# Mutational analysis of a minibinder for an ArsR family regulator

The target is an ArsR family transcriptional regulator from *Microbulbifer*.

Target sequence: MEAIQLYKHLGEETRLRILLLIAAEDELCVCELTAATGESQPKISRHLGLLRQAGLLEDERRGKWVFYRIGRDVDAWAWEILATTLKSNPDCLAQDQKRLAAMGSRPKRMRHCSA

Starting binder sequence: ARRRRRRRRRALARLIERLKRRLESAARRVDPRSSRAGRYIFAIELAEPAIREFENGDDDDDEEEVDALRNLVRVLARLL

Co-folded model of the target and the binder:
């Protein structure tokens, strides 16, 4: 992946937050991301599509759920950028992480999303 | 309830430390430029503050913190 393409996506606030949240949680579904970010589901789905098309995310279907993970072609240098960004900017996700934690852990989250 | 949460928090922090050590070992066995190496290093750095907070202070017995540690254990364990 070209560095400029990564920075283009990181320069958009919602995509930055999505990438950091997924990196920190290993995987998340659309329901978890909408709850964490406070954004609408159509907006989150659109950003996930852009990130998947770029190879920054991969998706996996498990039953009726689709989970997103950081793409397998995201090399170590890009992971280091994500790590440094989150470590040096903890407030970036402070509200997102609170909202996600309020959903509980899995499996509690998944029951909440099914309702 | 406070003492029980403190015991659970201590147990989770120890488990996180063991998982971190396993991730460090795993990271040494892969190409350091690879995606897998990056994912392992990210997880190691994610674990460090959780361990450090336990060592530096334990007046926080919030149920949210215990749940966050439990979730971190789940994330780290999935990578191994």
């Amino acid at each position: 992946m070209e560095a400029i393409q990564l920075y283009k996506h990181l320069g958009e606030e919602t995509r930055l937050r999505i990438l950091l949240l997924i990196a920190a949680e290993d995987e998340l579904c659309v329901c978890e991301l909408t709850a964490a970010t406070g954004e609408s589901q159509p907006k989150i789905s659109r950003h996930l599509g852009l990130l998947r098309q770029a190879g920054l995310l991969e998706d996996e279907r498990r039953g009726k759920w689709v989970f997103y993970r950081i793409g397998r072609d995201v090399d170590a240098w890009a992971w280091e950028i994500l790590a440094t960004t989150l470590k040096s900017n903890p407030d970036c996700l402070a509200q997102d992480q609170k909202r996600l934690a309020a959903m509980g852990s899995r499996p509690k989250r998944m029951r909440h999303c099914s309702a | 309830a406070r003492r029980r949460r403190r015991r659970r928090r201590r147990a989770l922090a120890r488990l996180i430390e063991r998982l971190k050590r396993r991730l460090e070992s795993a990271a040494r066995r892969v190409d350091p430029r690879s995606s897998r190496a990056g994912r392992y290093i990210f997880a190691i750095e994610l674990a460090e503050p959780a361990i450090r907070e336990f060592e530096n202070g334990d007046d926080d017995d919030d149920e949210e913190e215990v749940d966050a540690l439990r979730n971190l254990v789940r994330v780290l364990a999935r990578l191994l």

All structures and binding effects described here, however plausible, are computed predictions rather than measurements.

## 1. L79→F

One would expect the L79→F design to bind far more weakly than the starting binder. In binder helix 3, L79 only grazes target D26, whereas phenylalanine rests against it. A bulky ring may be a poor neighbor for this carboxylate, which forms salt bridges with binder R39 and R78. The mutation is dropped.

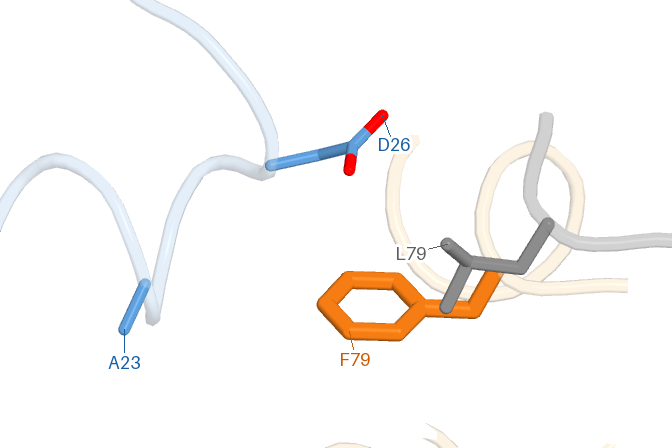
L79→F near target A23 and D26, with the old side chain gray, the new one orange and target residues blue. Throughout, dashed lines are the polar contacts of just the one model drawn; some don't hold up in repeat predictions, and the text doesn't count them.

## 2. P32→R, R39→F

When P32→R and R39→F enter the binder, predicted affinity falls steeply, and neither is kept. Binder P32 merely brushes target A76, but R39 pairs with target D26, hydrogen-bonds to the I70 backbone and leans on W79. The mutant cannot be placed reliably. Phenylalanine's inability to make those polar bonds is a plausible cause, although losing proline could also loosen the loop.

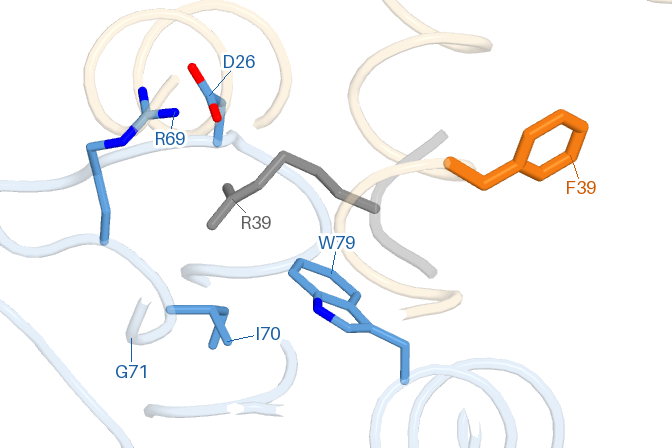
R39→F overlaid on the earlier pose, with target D26, R69, I70 and W79.

## 3. F42→R, N71→D

Under F42→R and N71→D, computed affinity moves sharply downward, and both are discarded. Binder F42 occupies a hydrophobic patch formed by target A23, A24, W79, L82 and A83, while binder N71 hydrogen-bonds to target E25. No dependable complex emerges for the mutant. Burying a charge in that patch, or placing an acid beside E25, could each be responsible.

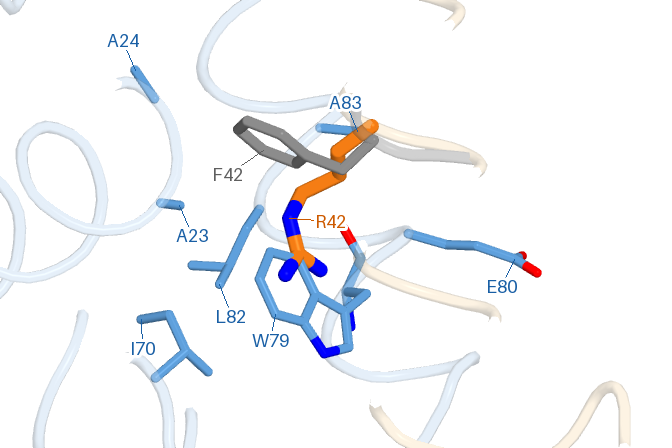
F42→R overlaid on the earlier pose, with target A23, A24, W79, L82 and A83.

## 4. S34→A

The S34→A design is expected to bind much more weakly than the best design so far, so serine stays. Binder S34 shares a backbone hydrogen bond with target A76. Alanine could make that bond too, so the contact does not explain why the binding mode becomes uncertain. The hydroxyl may instead stabilize the start of binder helix 2.

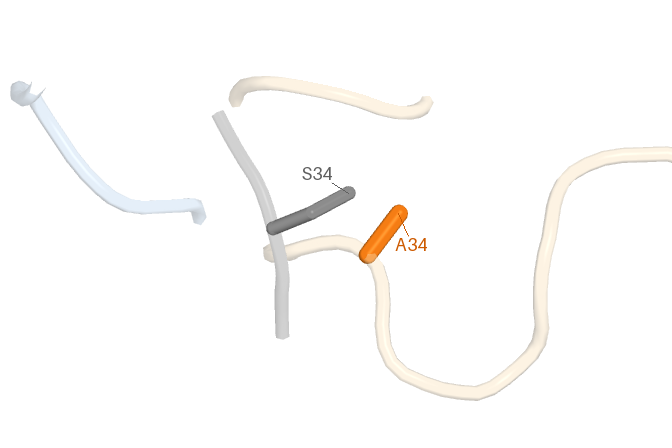
S34→A overlaid on the earlier pose, with no target residue near enough to draw.

## 5. R74→N, R78→M

With R74→N and R78→M in the binder, predicted affinity drops greatly, and both are rejected. The arginines form salt bridges with target E25 and D26, respectively. N74 has no lasting contact, M78 only skims D26, and the backbone bond between binder S34 and target A76 disappears. This acidic stretch probably favors positive partners, though the two mutations' effects cannot be separated.

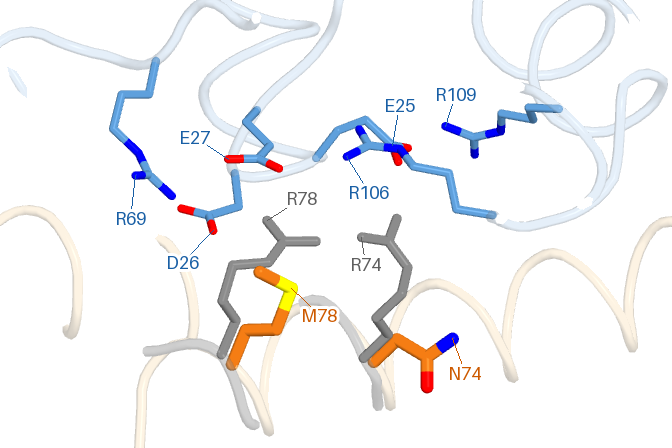
R74→N and R78→M with target E25, D26, E27, R69, R106 and R109.

## 6. S34→T, L46→N, D67→I

Under S34→T, L46→N and D67→I, modelled affinity moves upward, making this the best design so far. Binder T34 preserves both a hydroxyl and the backbone bond to target A76. Binder N46 lightly touches target A24 and L86, where leucine sits more firmly against A24.

Binder D67 has no stable partner, but I67 lies against target A101, G104 and S105, and binder R74 now leans on target R106. The added nonpolar contact may explain the gain, but no mutation is tested alone.

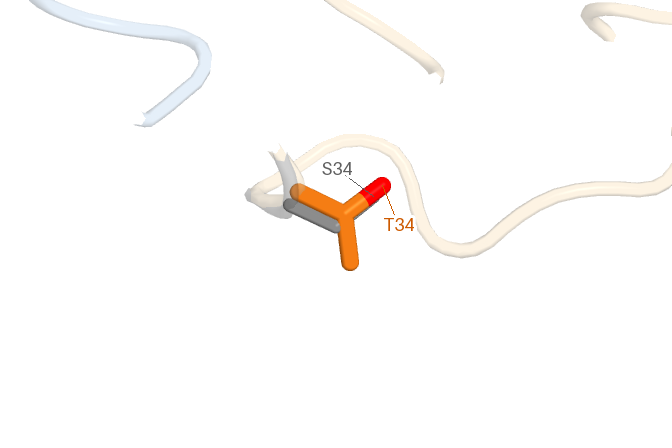
S34→T, with no target residue close enough to show.

## 7. E53→R, E64→N

One would expect the design with E53→R and E64→N to bind more tightly than the best design so far, and both are carried forward. Binder position 53 has no persistent contact before or after. Binder N64 reaches target A101 as well as A102, which E64 already touches. The broader contact or the removal of negative charge could contribute.

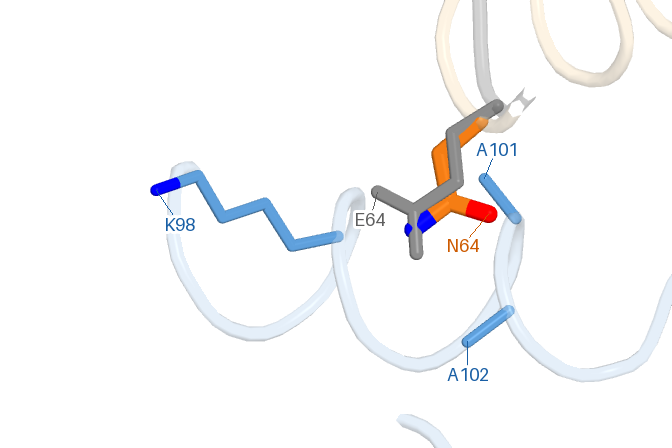
E64→N with target K98, A101 and A102.

## 8. F42→M, R78→K

When F42→M and R78→K are introduced, predicted affinity falls, and neither is retained. Binder K78 keeps the salt bridges that arginine now makes with target D26 and E27. Binder M42 stays in the hydrophobic patch but loses target A24, while binder I41 gains contact with target E80. Methionine may fill the patch less well than a ring, although a cost from lysine cannot be excluded.

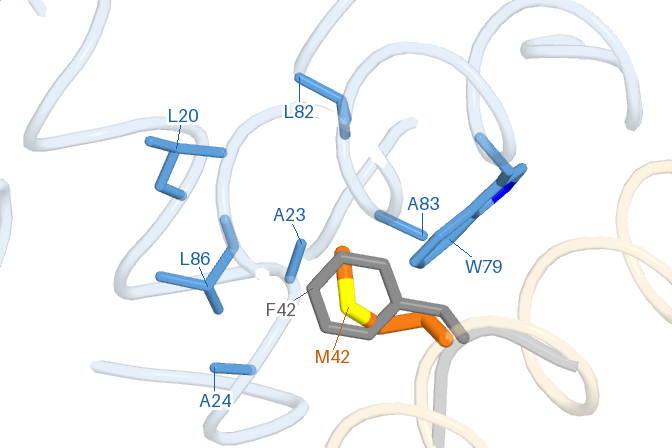
F42→M among target L20, A23, A24, W79, L82, A83 and L86.

## 9. A68→Q

Under A68→Q, computed affinity hardly moves, and alanine stays. Binder A68 just reaches target A101, and glutamine makes fuller contact. Any benefit may be offset by the cost of ordering a longer, polar side chain.

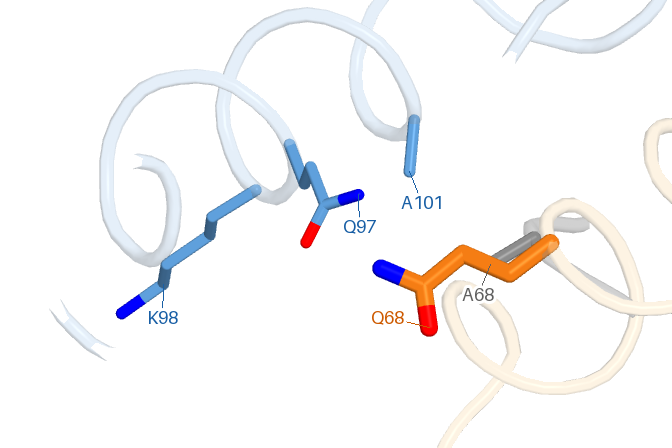
A68→Q with target Q97, K98 and A101.

## 10. D59→E

One would expect the D59→E design to bind about as tightly as the best design so far. Neither acid at this binder loop position engages the target, and the charge is conserved, which probably explains the neutral result. The mutation is not adopted.

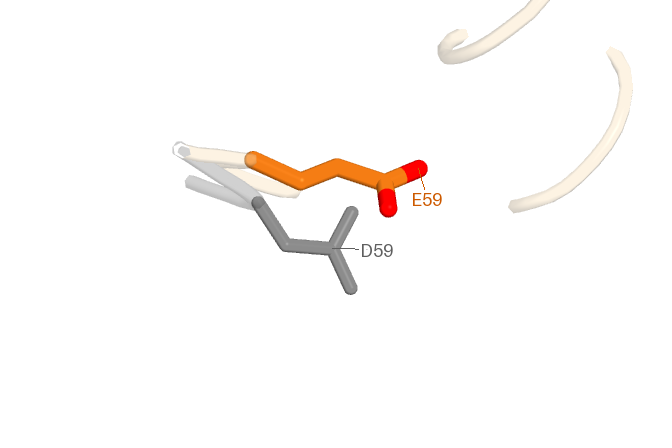
D59→E, with no target residue within drawing range.

## 11. R52→G

When R52→G is put into the binder, predicted affinity declines, so arginine remains. Neither residue holds a target contact, leaving the loss unexplained by the interface. Glycine favors helices poorly and may destabilize binder helix 2, which carries R39 and F42.

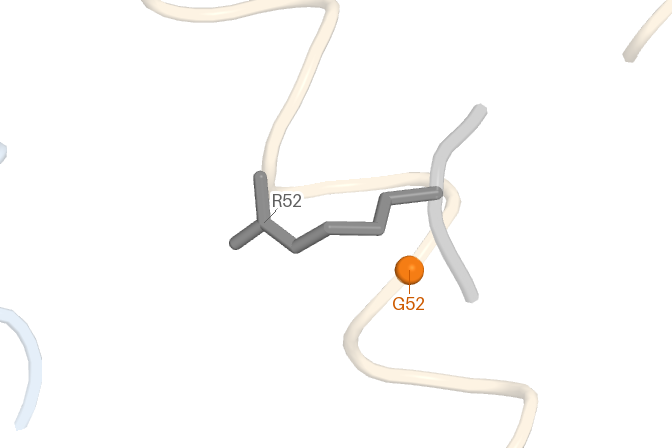
R52→G, with no target residue near enough to appear.

## 12. R33→G

Under R33→G, modelled affinity stays about level, and the mutation is set aside. Glycine preserves this binder loop residue's backbone hydrogen bond to target A76, suggesting that the side chain adds little. Binder R78 also comes near the like-charged target R106, without evident penalty.

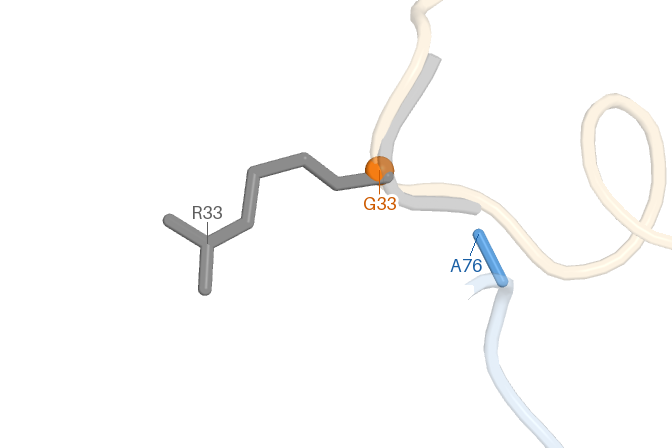
R33→G beside target A76.

## 13. R2→E, I16→V, S35→P

The design with R2→E, I16→V and S35→P is expected to bind more weakly than the best design so far and is discarded. Positions 2 and 16, in binder helix 1, remain off the interface. Binder S35 hydrogen-bonds to target W79 and the backbones of R72 and V74, whereas proline only rests against target D73 and V74.

Binder N46 settles onto target A24, but binder R33 loses its bond to target A76. Losing the serine's hydrogen bonds is the likeliest cause, though it is not isolated.

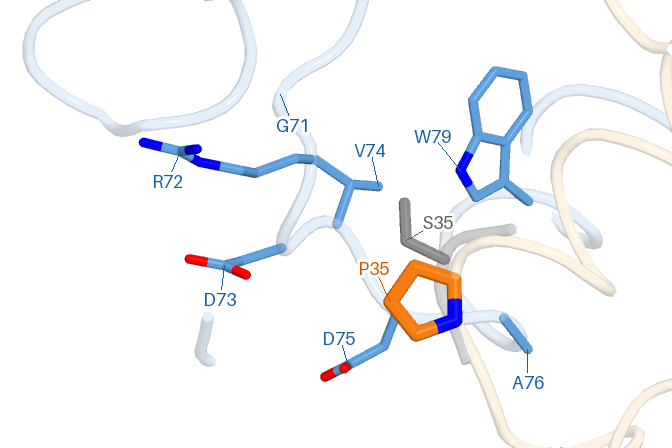
S35→P with target R72, D73, V74, A76 and W79.

## 14. R39→D, I67→R

With R39→D and I67→R in place, predicted affinity falls sharply, and both are dropped. The mutant has no reliable position on the target. Aspartate would replace the binder's salt bridge to target D26 with repulsion, while arginine would put a charge where binder I67 meets target A101, G104 and S105. Either could be damaging.

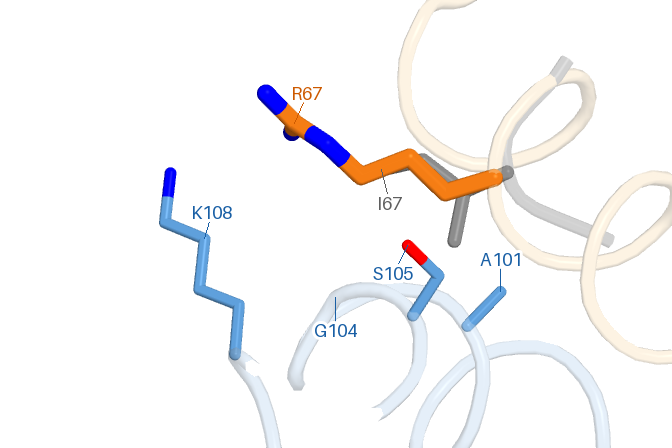
I67→R overlaid on the earlier pose, with target A101, G104, S105 and K108.

## 15. R33→N, R74→S, R78→M

Under R33→N, R74→S and R78→M, computed affinity moves far downward, and none is kept. The geometry of the complex becomes uncertain. Since binder position 33 tolerates glycine, the likelier cause is losing the salt bridges from binder R74 to target E25 and from binder R78 to target D26 and E27, echoing design 5.

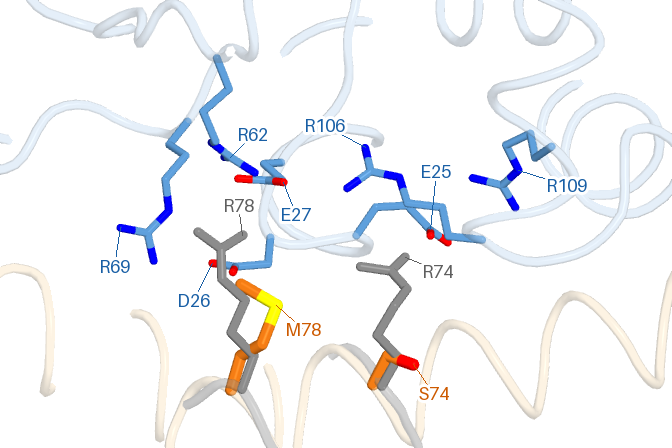
R74→S and R78→M overlaid on the earlier pose, with target E25, D26, E27 and nearby arginines.

## 16. P49→V

One would expect the P49→V design to bind more tightly than the best design so far, which it replaces. Binder P49 has no stable contact, whereas valine meets target P90. Binder F42 additionally reaches target L20 and L86, and binder I41 meets target E80.

Three binder contacts are lost: R33 with target A76, R39 with the target I70 backbone, and the R74 salt bridge with target E25. Removing a proline may regularize helix 2 and improve its fit enough to outweigh these losses.

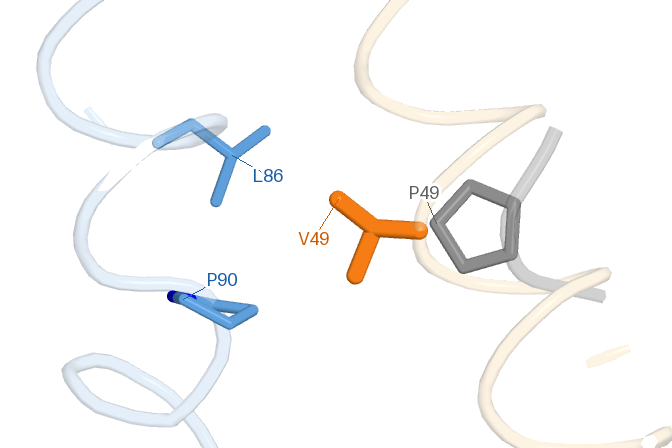
P49→V with target L86 and P90.

## 17. E45→A, A77→R

When E45→A and A77→R are added, predicted affinity drops steeply, and both are rejected. Binder A45 still touches target A83 and K87, and binder position 77 has no firm contact either way, yet the binder shifts.

Binder R39 loses its salt bridge to target D26, and binder N64 leaves target A101. Helix 1 becomes involved, with binder R22 pairing with target D26, R18 bonding to the target A24 backbone and R14 nearing the like-charged target R109. Contacts at the mutated sites do not explain this rearrangement.

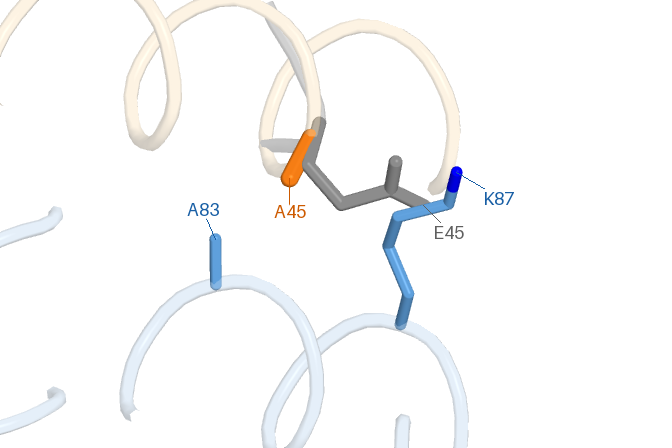
E45→A with target A83 and K87.

## 18. N46→T, I67→R

Under N46→T and I67→R, modelled affinity moves strongly downward, and neither is carried forward. Binder N46 sits against target A24 and L86, but threonine only grazes L86. Binder R67 keeps isoleucine's contact with target G104 and exchanges packing against A101 for a hydrogen bond to its backbone.

Binder R39 and N71 gain hydrogen bonds to target A23 and E25, respectively, while binder V49 loses target P90. The added polar bonds apparently fail to offset the lost packing.

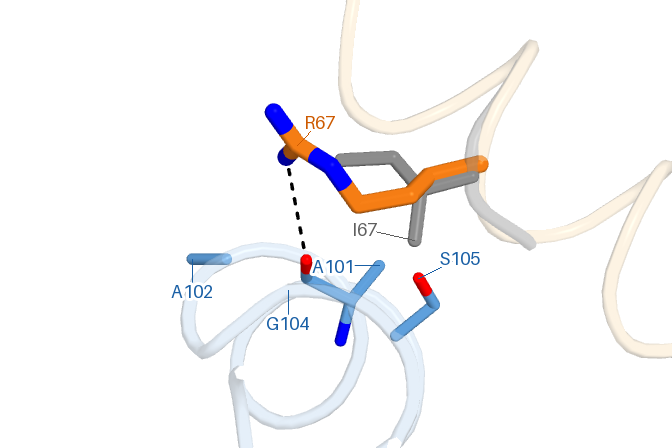
I67→R with target A101, A102, G104 and S105.

## Final design and interface preferences

Design 16 is the best overall, carrying S34→T, L46→N, P49→V, E53→R, E64→N and D67→I. It is predicted to bind far more tightly than the starting binder, with a confidently modelled interface.

Final binder sequence: ARRRRRRRRRALARLIERLKRRLESAARRVDPRTSRAGRYIFAIENAEVAIRRFENGDDDDDENEVIALRNLVRVLARLL

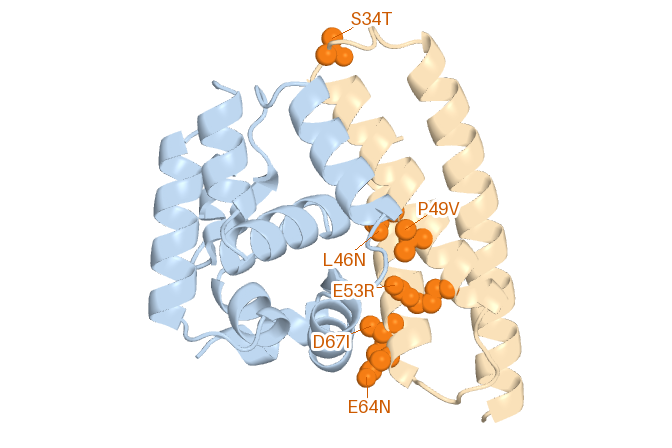
The final complex, with the target pale blue, the binder pale orange and side chains that differ from the start as orange spheres.

The predictions favor an interface built on binder helix 2. An aromatic residue at 42 fills the target's hydrophobic patch around A23, W79 and L86, supported by asparagine at 46 and valine at 49. Serine at 35 supplies hydrogen bonds, and a hydroxyl-bearing residue appears preferable at 34. In the final model, binder R53 also pairs with target D91 and bonds to the P90 backbone.

Arginines at binder positions 39 and 78 suit target D26 despite the nearby target R69, whereas the salt bridge from binder R74 appears dispensable. Along helix 3, binder V75 rests against target E25 and D26, and the uncharged binder residues N64 and I67 suit the surface around target A101.

The predictions disfavor phenylalanine at binder position 79, alanine at 34 and glycine at 52. With less certainty, because these mutations occur only in combinations, they also argue against proline at 35, arginine at 42 or 67, and removing the positive charges that face the target's E25–E27 stretch.